# Mutating an antibody Fv against an Acinetobacter DUF192 protein

The target was a DUF192 domain-containing protein from Acinetobacter.

Target sequence: MYLNQSGEKFEILVAKSFLARAGGLLFRKKLMSRQCLLITPCRSIHTIGMHYSIDIIFIDAFGYITDIYYDVKPFKVVSASANACSVVEFLGGTLKQLDLSKNNHLFIN

Starting Fv, numbered sequentially along each chain: VH: QVQLVQSGAEVKKPGASVKVSCKASGYTFTYHIMHWVRQAPGQGLEWIGKIFPFYGNSHFNQKFEDRATLTVDRSTSTVYMELSSLRSEDTAVYYCAKEIFGSFDYWGQGTTVTVSS VL: DIQMTQSPSSLSASVGDRVTITCRTSGNINRQLAWYQQKPGKAPKLLIYNAKRLQDAVPSRFSGSGSGTDYTLTISSLQPEDFATYYCQHNYKHSSTFGGGTKVEIK

Backbone model:
Amino acid sequence: MYLNQSGEKFEILVAKSFLARAGGLLFRKKLMSRQCLLITPCRSIHTIGMHYSIDIIFIDAFGYITDIYYDVKPFKVVSASANACSVVEFLGGTLKQLDLSKNNHLFIN
Amino acid sequence: QVQLVQSGAEVKKPGASVKVSCKASGYTFTYHIMHWVRQAPGQGLEWIGKIFPFYGNSHFNQKFEDRATLTVDRSTSTVYMELSSLRSEDTAVYYCAKEIFGSFDYWGQGTTVTVSS
Amino acid sequence: DIQMTQSPSSLSASVGDRVTITCRTSGNINRQLAWYQQKPGKAPKLLIYNAKRLQDAVPSRFSGSGSGTDYTLTISSLQPEDFATYYCQHNYKHSSTFGGGTKVEIK
Repeated sequence: MYLNQSGEKFEILVAKSFLARAGGLLFRKKLMSRQCLLITPCRSIHTIGMHYSIDIIFIDAFGYITDIYYDVKPFKVVSASANACSVVEFLGGTLKQLDLSKNNHLFIN
Repeated sequence: QVQLVQSGAEVKKPGASVKVSCKASGYTFTYHIMHWVRQAPGQGLEWIGKIFPFYGNSHFNQKFEDRATLTVDRSTSTVYMELSSLRSEDTAVYYCAKEIFGSFDYWGQGTTVTVSS
Repeated sequence: DIQMTQSPSSLSASVGDRVTITCRTSGNINRQLAWYQQKPGKAPKLLIYNAKRLQDAVPSRFSGSGSGTDYTLTISSLQPEDFATYYCQHNYKHSSTFGGGTKVEIK
């Protein structure tokens, strides 16, 4: 699966199992600049144990952006609004390059 | 070569139901929201609702919420729109449309539904 | 729900004229707006998305502008094939609404 946004193509890594969702990026290689992690279902994430910042998008069941968080430092907990059901995590600094805002649909190809 | 092919014209009596199909090809069906829009003769476009084939969830214009149903068959890449308790005011051309960035880049050919006594 | 007011409902114009169609919304839609062209007996055709982005293969005489609650479609020099009905559409949040349409006719 790929995210295709603003002419940029991102490989989507998916976390669906309980352990994969609980671990998030902790047990994975650092995201490359054109990779993202989709965690589903998910309404809250943490960066405890991480050594780099991430950008975060929460999406609802239709793939619409409910919340955007830029440059989330290690040792943070971030929660989404009531409508969110999934999160997409990017390497910190990625979302400033994309033309995305709340209520936009995240294009997955 | 994205293509949306709809089922043929329907003639119905008041109180009946109609089920219109929309078969998609040329793209990954489950990754794109499908919308339904209708147009009564000589009138503007009216949004009915949408379905996300990935999850199968739907959302409707309030006007249609109690009468419209959207379903998918992922094995055939087909969306179905069912409208119940038909009235003469439901006489229209019904379109399916594929979403991209909230806009509708590909449309089906339209299905004429005529409701008459 | 966000309401859409499209104006004018119709206009008469000649080939070569500059045509301006407006769409006003009841609330800020954050440029989540599209423009469509429809000819009789045909499905609508997407012209502009995200308020100002030109869809592939659409002639450059079409342009979109606006932000917040006020949006405009402009045809810089009307051509014979541009006589049609035009619709705006918002896609803000989950719901969508079309404007009432603008019929562009030969003067």

Every structure and binding outcome here was computed rather than measured.

## Trial 1: H:Y31I

H:Y31I replaced a CDR-H1 tyrosine that lay against target N109 (H: and L: mark the antibody's heavy and light chains; target residues have no prefix). In a word, the prediction was neutral. Isoleucine touched M1 and F107 instead, apparently an even trade, and tyrosine stayed.

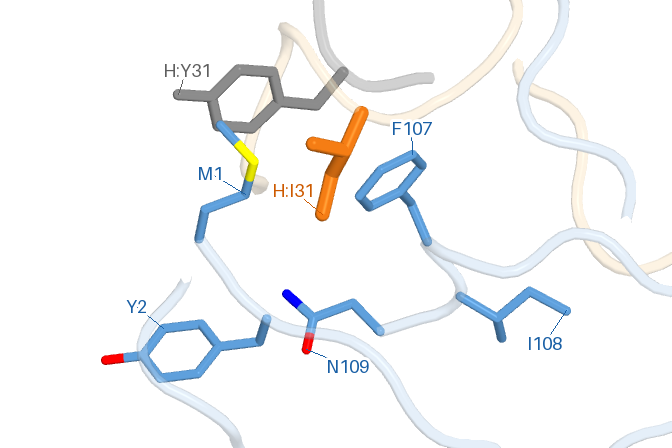
H:Y31I near target M1, F107 and N109, with the old side chain gray, the new one orange and target residues blue. Here and below, any dashes link polar atoms that lie close in one sampled model; the text follows the consensus of the predictions, so the two can differ.

## Trial 2: H:K50Y

H:K50Y put a ring in place of a CDR-H2 lysine that rested on F62. With this mutation applied, predicted binding went down. No reliable pose emerged, so crowding by the rigid ring was only a possible explanation.

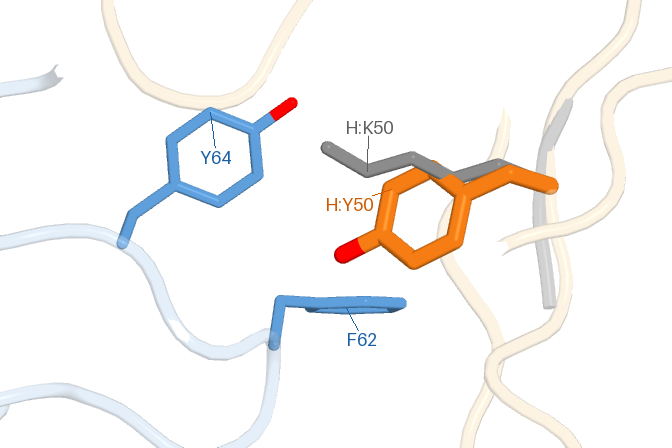
H:K50Y laid onto the earlier design's pose, near target F62 and Y64.

## Trial 3: H:N57G

H:N57G removed a CDR-H2 side chain that touched A61 and F62 and hydrogen-bonded to the A61 backbone. Following this mutation, modelled binding was reduced. The variant could not be placed with confidence, but glycine may have loosened the loop or left too little to pack.

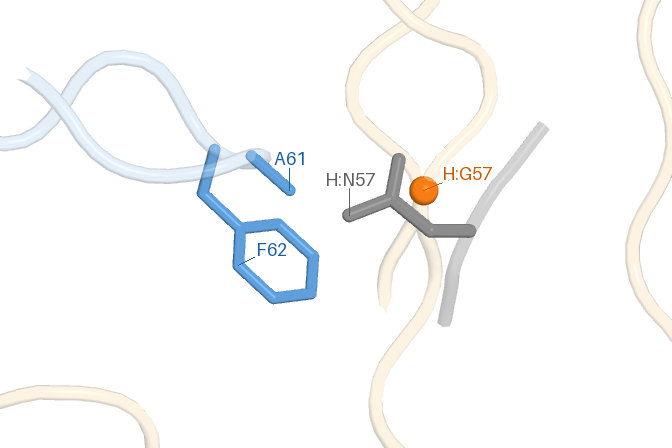
H:N57G beside target A61 and F62.

## Trial 4: H:E99T

H:E99T changed a CDR-H3 glutamate that hydrogen-bonded to Y64 and H105. The computed verdict, in a word, was worse. The pose was uncertain, though the short, uncharged threonine plausibly could not reach those partners.

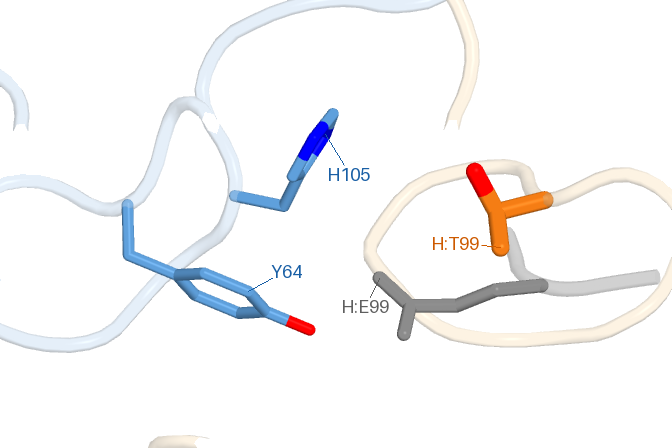
H:E99T near target Y64 and H105.

## Trial 5: H:Y31F

H:Y31F took only the hydroxyl off the tyrosine beside N109. When it was applied, predicted binding went up, making this the best design so far. Phenylalanine settled against M1 and F107. Isoleucine had reached the same pair without a gain, suggesting that this nonpolar patch preferred a broad ring.

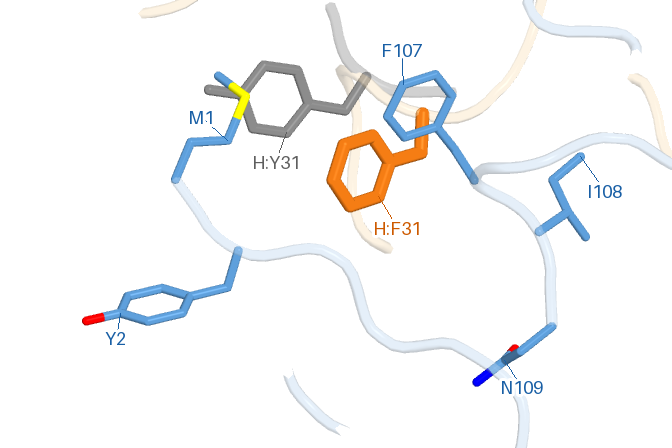
H:Y31F near target M1, F107 and N109.

## Trial 6: H:F31V

H:F31V swapped the ring on M1 and F107 for a small branched side chain. After the swap, expected binding was weaker. Valine kept both partners but probably covered them less fully. Elsewhere, H:F52 traded H105 for A61, while H:F54 and H:Y55 gained contact with T40.

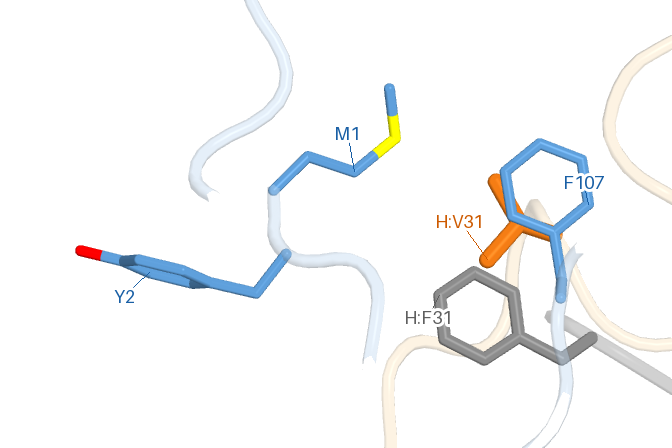
H:F31V beside target M1, Y2 and F107.

## Trial 7: H:N57A + H:G102L

H:N57A + H:G102L changed an asparagine that now touched only A61 and a CDR-H3 glycine that grazed Y64. Summed up in a word, the prediction was better, and both mutations were carried forward.

Alanine fitted against A61 and F62, leucine leaned on Y64, and H:F31 also reached Y2. Leucine may have filled space beside the Y64 ring, while alanine offered a methyl group that glycine at that position had lacked. Neither was tried alone, so the credit belonged to the pair.

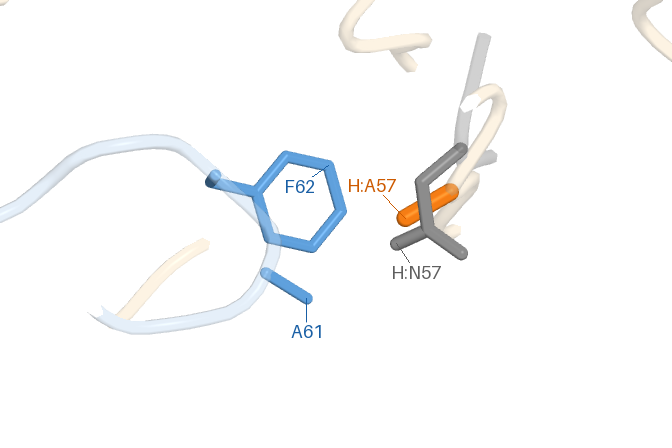
H:N57A beside target A61 and F62.

## Trial 8: H:F31M + L:H94L

H:F31M + L:H94L replaced the ring touching M1, Y2, I12 and F107, along with a CDR-L3 histidine that hydrogen-bonded to D60 and lay against F62 and Y64. With both applied, computed binding fell.

Methionine retained M1 and F107, and leucine only F62. New contacts elsewhere, including a hydrogen bond from H:K50 to Y64, evidently did not compensate. Either mutation could have been responsible.

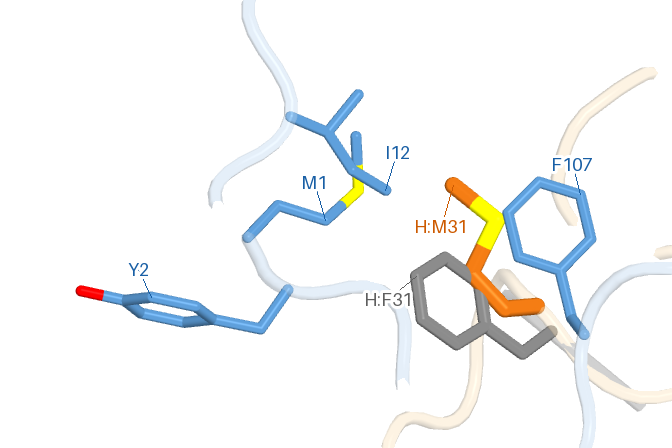
H:F31M near target M1, Y2, I12 and F107.

## Trial 9: H:F54V + H:S58F

H:F54V + H:S58F altered a CDR-H2 phenylalanine resting on L38 and F107 and a serine that brushed F62. Following these mutations, predicted binding was greatly reduced.

Valine made no lasting contact, the new ring still only skimmed F62, and H:H59 lost its hold on F62. The pair seemed to give up useful packing without replacing it, though their separate effects were unknown.

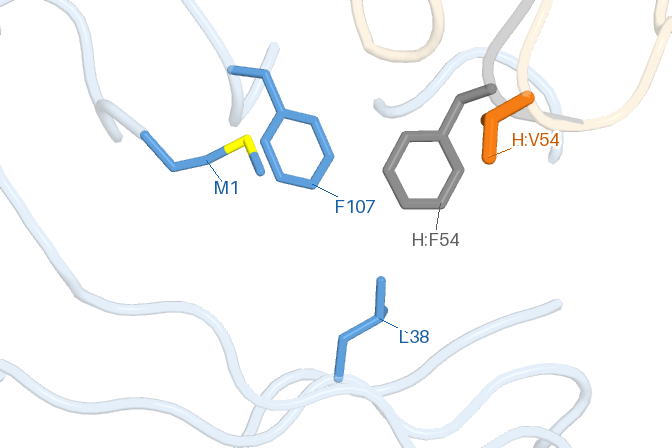
H:F54V near target M1, L38 and F107.

## Trial 10: H:E99D

H:E99D shortened the glutamate hydrogen-bonded to Y64 by one carbon. In short, the modelled result was far worse. Aspartate kept the charge but had no stable contact with the target. Together with the threonine result, this suggested that the position needed glutamate's reach.

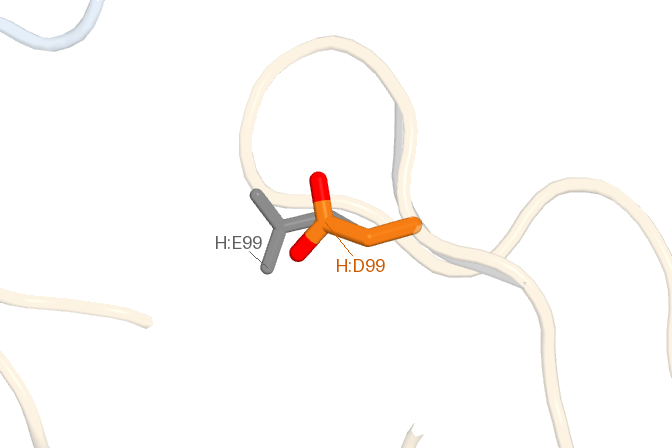
H:E99D with the old binder laid onto the new pose and no target residue close enough to draw.

## Trial 11: H:H59M

H:H59M replaced a CDR-H2 histidine lying against F62. With methionine in place, predicted binding stayed about flat, and histidine was retained. Methionine also touched F62, so packing there appeared not to require a ring.

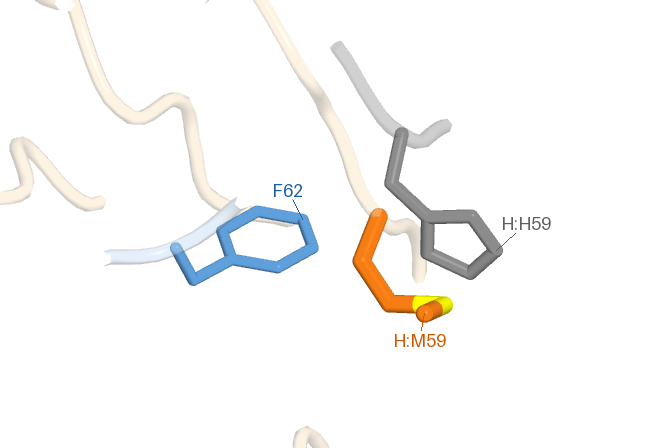
H:H59M beside target F62.

## Trial 12: H:I33H

H:I33H changed a CDR-H1 isoleucine nestled against F62 and Y64. Following the change, expected binding was sharply reduced. Histidine kept both contacts and added a hydrogen bond to the F62 backbone, so the contacts did not explain the drop. Burying a polar ring may have cost more than that bond returned.

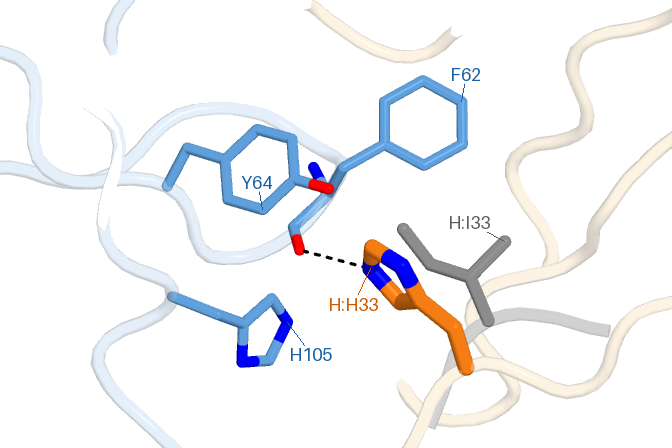
H:I33H near target F62, Y64 and H105.

## Trial 13: H:F31S

H:F31S put a small polar residue in place of the ring on M1, Y2, I12 and F107. One word covered the prediction: worse. Serine made only glancing contact with H105, F107 and I108, again suggesting that this position needed a large nonpolar surface.

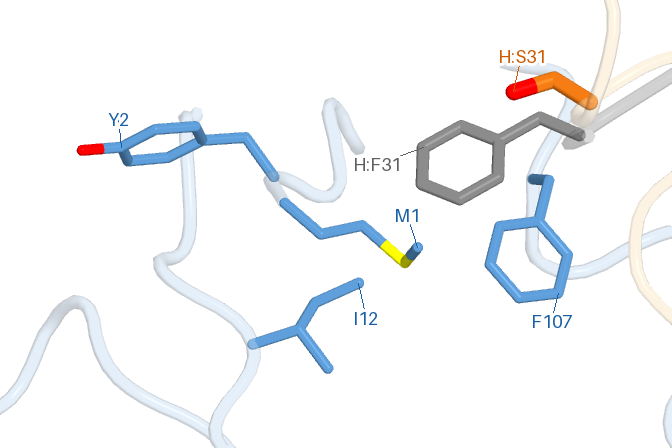
H:F31S near target M1, Y2, I12 and F107.

## Trial 14: H:F52S

H:F52S removed a CDR-H2 ring spanning F62, G63, H105 and F107. Once it was applied, modelled binding went down. The pose shifted, with serine touching A61 and F62 and hydrogen-bonding to the A61 backbone, while H:F31 lost Y2 and F107. The ring had probably helped seat the antibody across both target loops.

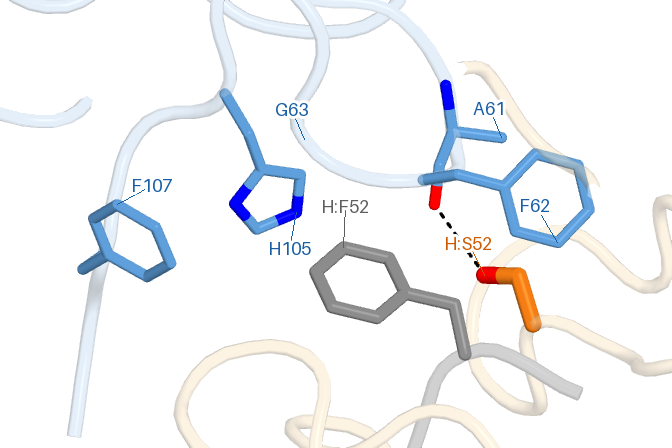
H:F52S among target A61, F62, G63, H105 and F107.

## Trial 15: L:H94M

L:H94M replaced the histidine that bonded to D60 and touched F62 and Y64. Afterward, predicted binding was essentially unaltered, and the best design so far stood. Methionine touched only F62, but H:K50 and H:E99 made new contacts with Y64, which may have offset the loss.

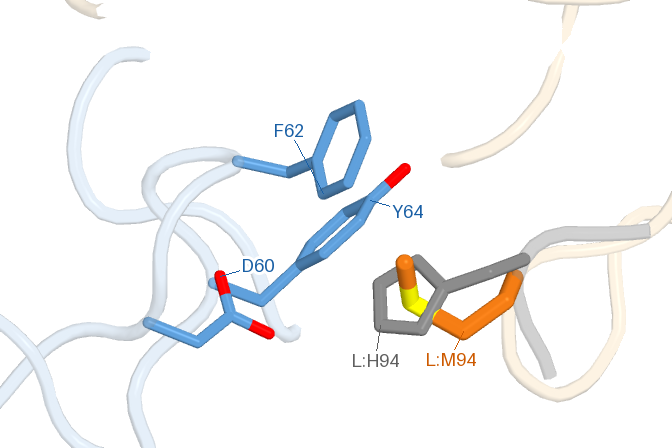
L:H94M near target D60, F62 and Y64.

## Trial 16: H:I100N

H:I100N exchanged a CDR-H3 isoleucine resting on I108 for a polar residue of similar size. The computed outcome, in a word, was better, and this became the best design so far.

Asparagine lay against N109, the last residue of the target sequence, and hydrogen-bonded to its backbone. An amide likely suited this polar chain end. H:K50 also gained a hydrogen bond to Y64, while H:H32 reached F107 and H:I33 reached H105, so the benefit may have been partly indirect.

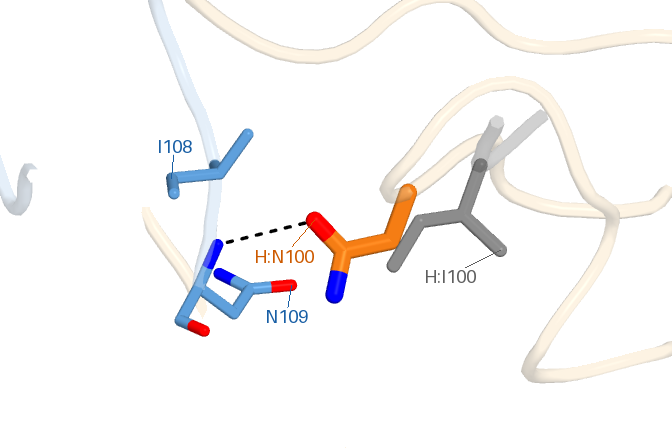
H:I100N beside target I108 and N109.

## Trial 17: H:F52S + H:Y55F

H:F52S + H:Y55F removed the ring spanning A61, F62, G63, H105 and F107, and took the hydroxyl from a CDR-H2 tyrosine. That tyrosine had touched A61 and C85 and hydrogen-bonded to T40, S86 and the C85 backbone. Following both mutations, predicted binding was much weaker.

Serine touched only F62, and phenylalanine lay against I59, A61 and F62 without hydrogen bonds. Losing those bonds may have compounded the loss of the ring, but H:Y55F was never tried alone.

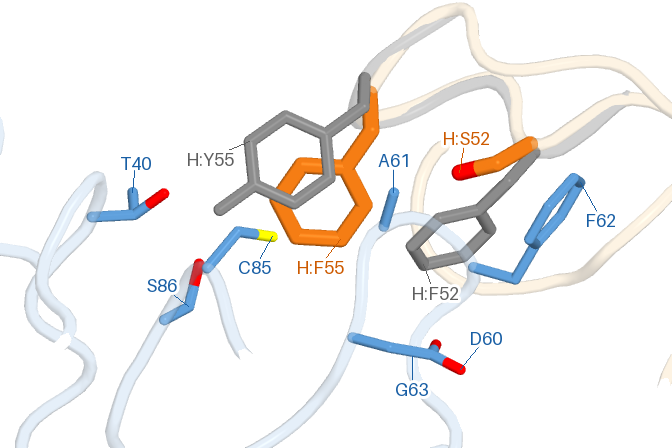
H:F52S + H:Y55F near target T40, A61, F62, C85 and S86.

## The resulting design: H:Y31F + H:N57A + H:I100N + H:G102L

The best design overall came from trial 16. It was predicted to bind far better than the starting Fv, with moderate confidence in its modelled interface.

Final sequence: VH: QVQLVQSGAEVKKPGASVKVSCKASGYTFTFHIMHWVRQAPGQGLEWIGKIFPFYGASHFNQKFEDRATLTVDRSTSTVYMELSSLRSEDTAVYYCAKENFLSFDYWGQGTTVTVSS VL: DIQMTQSPSSLSASVGDRVTITCRTSGNINRQLAWYQQKPGKAPKLLIYNAKRLQDAVPSRFSGSGSGTDYTLTISSLQPEDFATYYCQHNYKHSSTFGGGTKVEIK

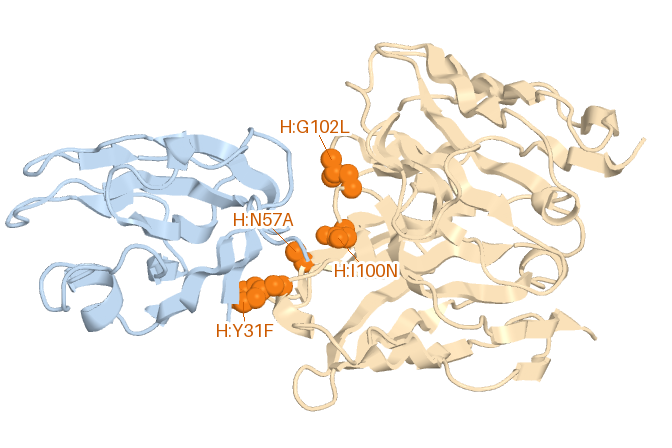
The whole final complex, with the target pale blue, the binder pale orange and side chains that differ from the start as orange spheres.

## What this target wanted from a binder

The predictions favored nonpolar packing, mostly from the heavy chain, around target F62, Y64 and F107. Phenylalanine fared best at H:31, against M1, I12 and F107, while H:I33 and H:F52 covered F62 and its neighbors. Small H:A57 and larger H:L102 were favored as a pair. Keeping H:F54 and H:Y55 also looked preferable, though that evidence came only from double mutations.

Polar side chains were favored where they reached a suitable partner: H:E99 and H:K50 at Y64, and H:N100 at the N109 backbone. H:59 and L:94 were more forgiving, each accepting methionine with little predicted change.

The predictions argued against shrinking the rings at H:31 and H:52, shortening H:E99, and placing tyrosine at H:50, glycine at H:57 or histidine at H:33. A new hydrogen bond was not enough when it came at the price of a well-packed nonpolar side chain beside F62.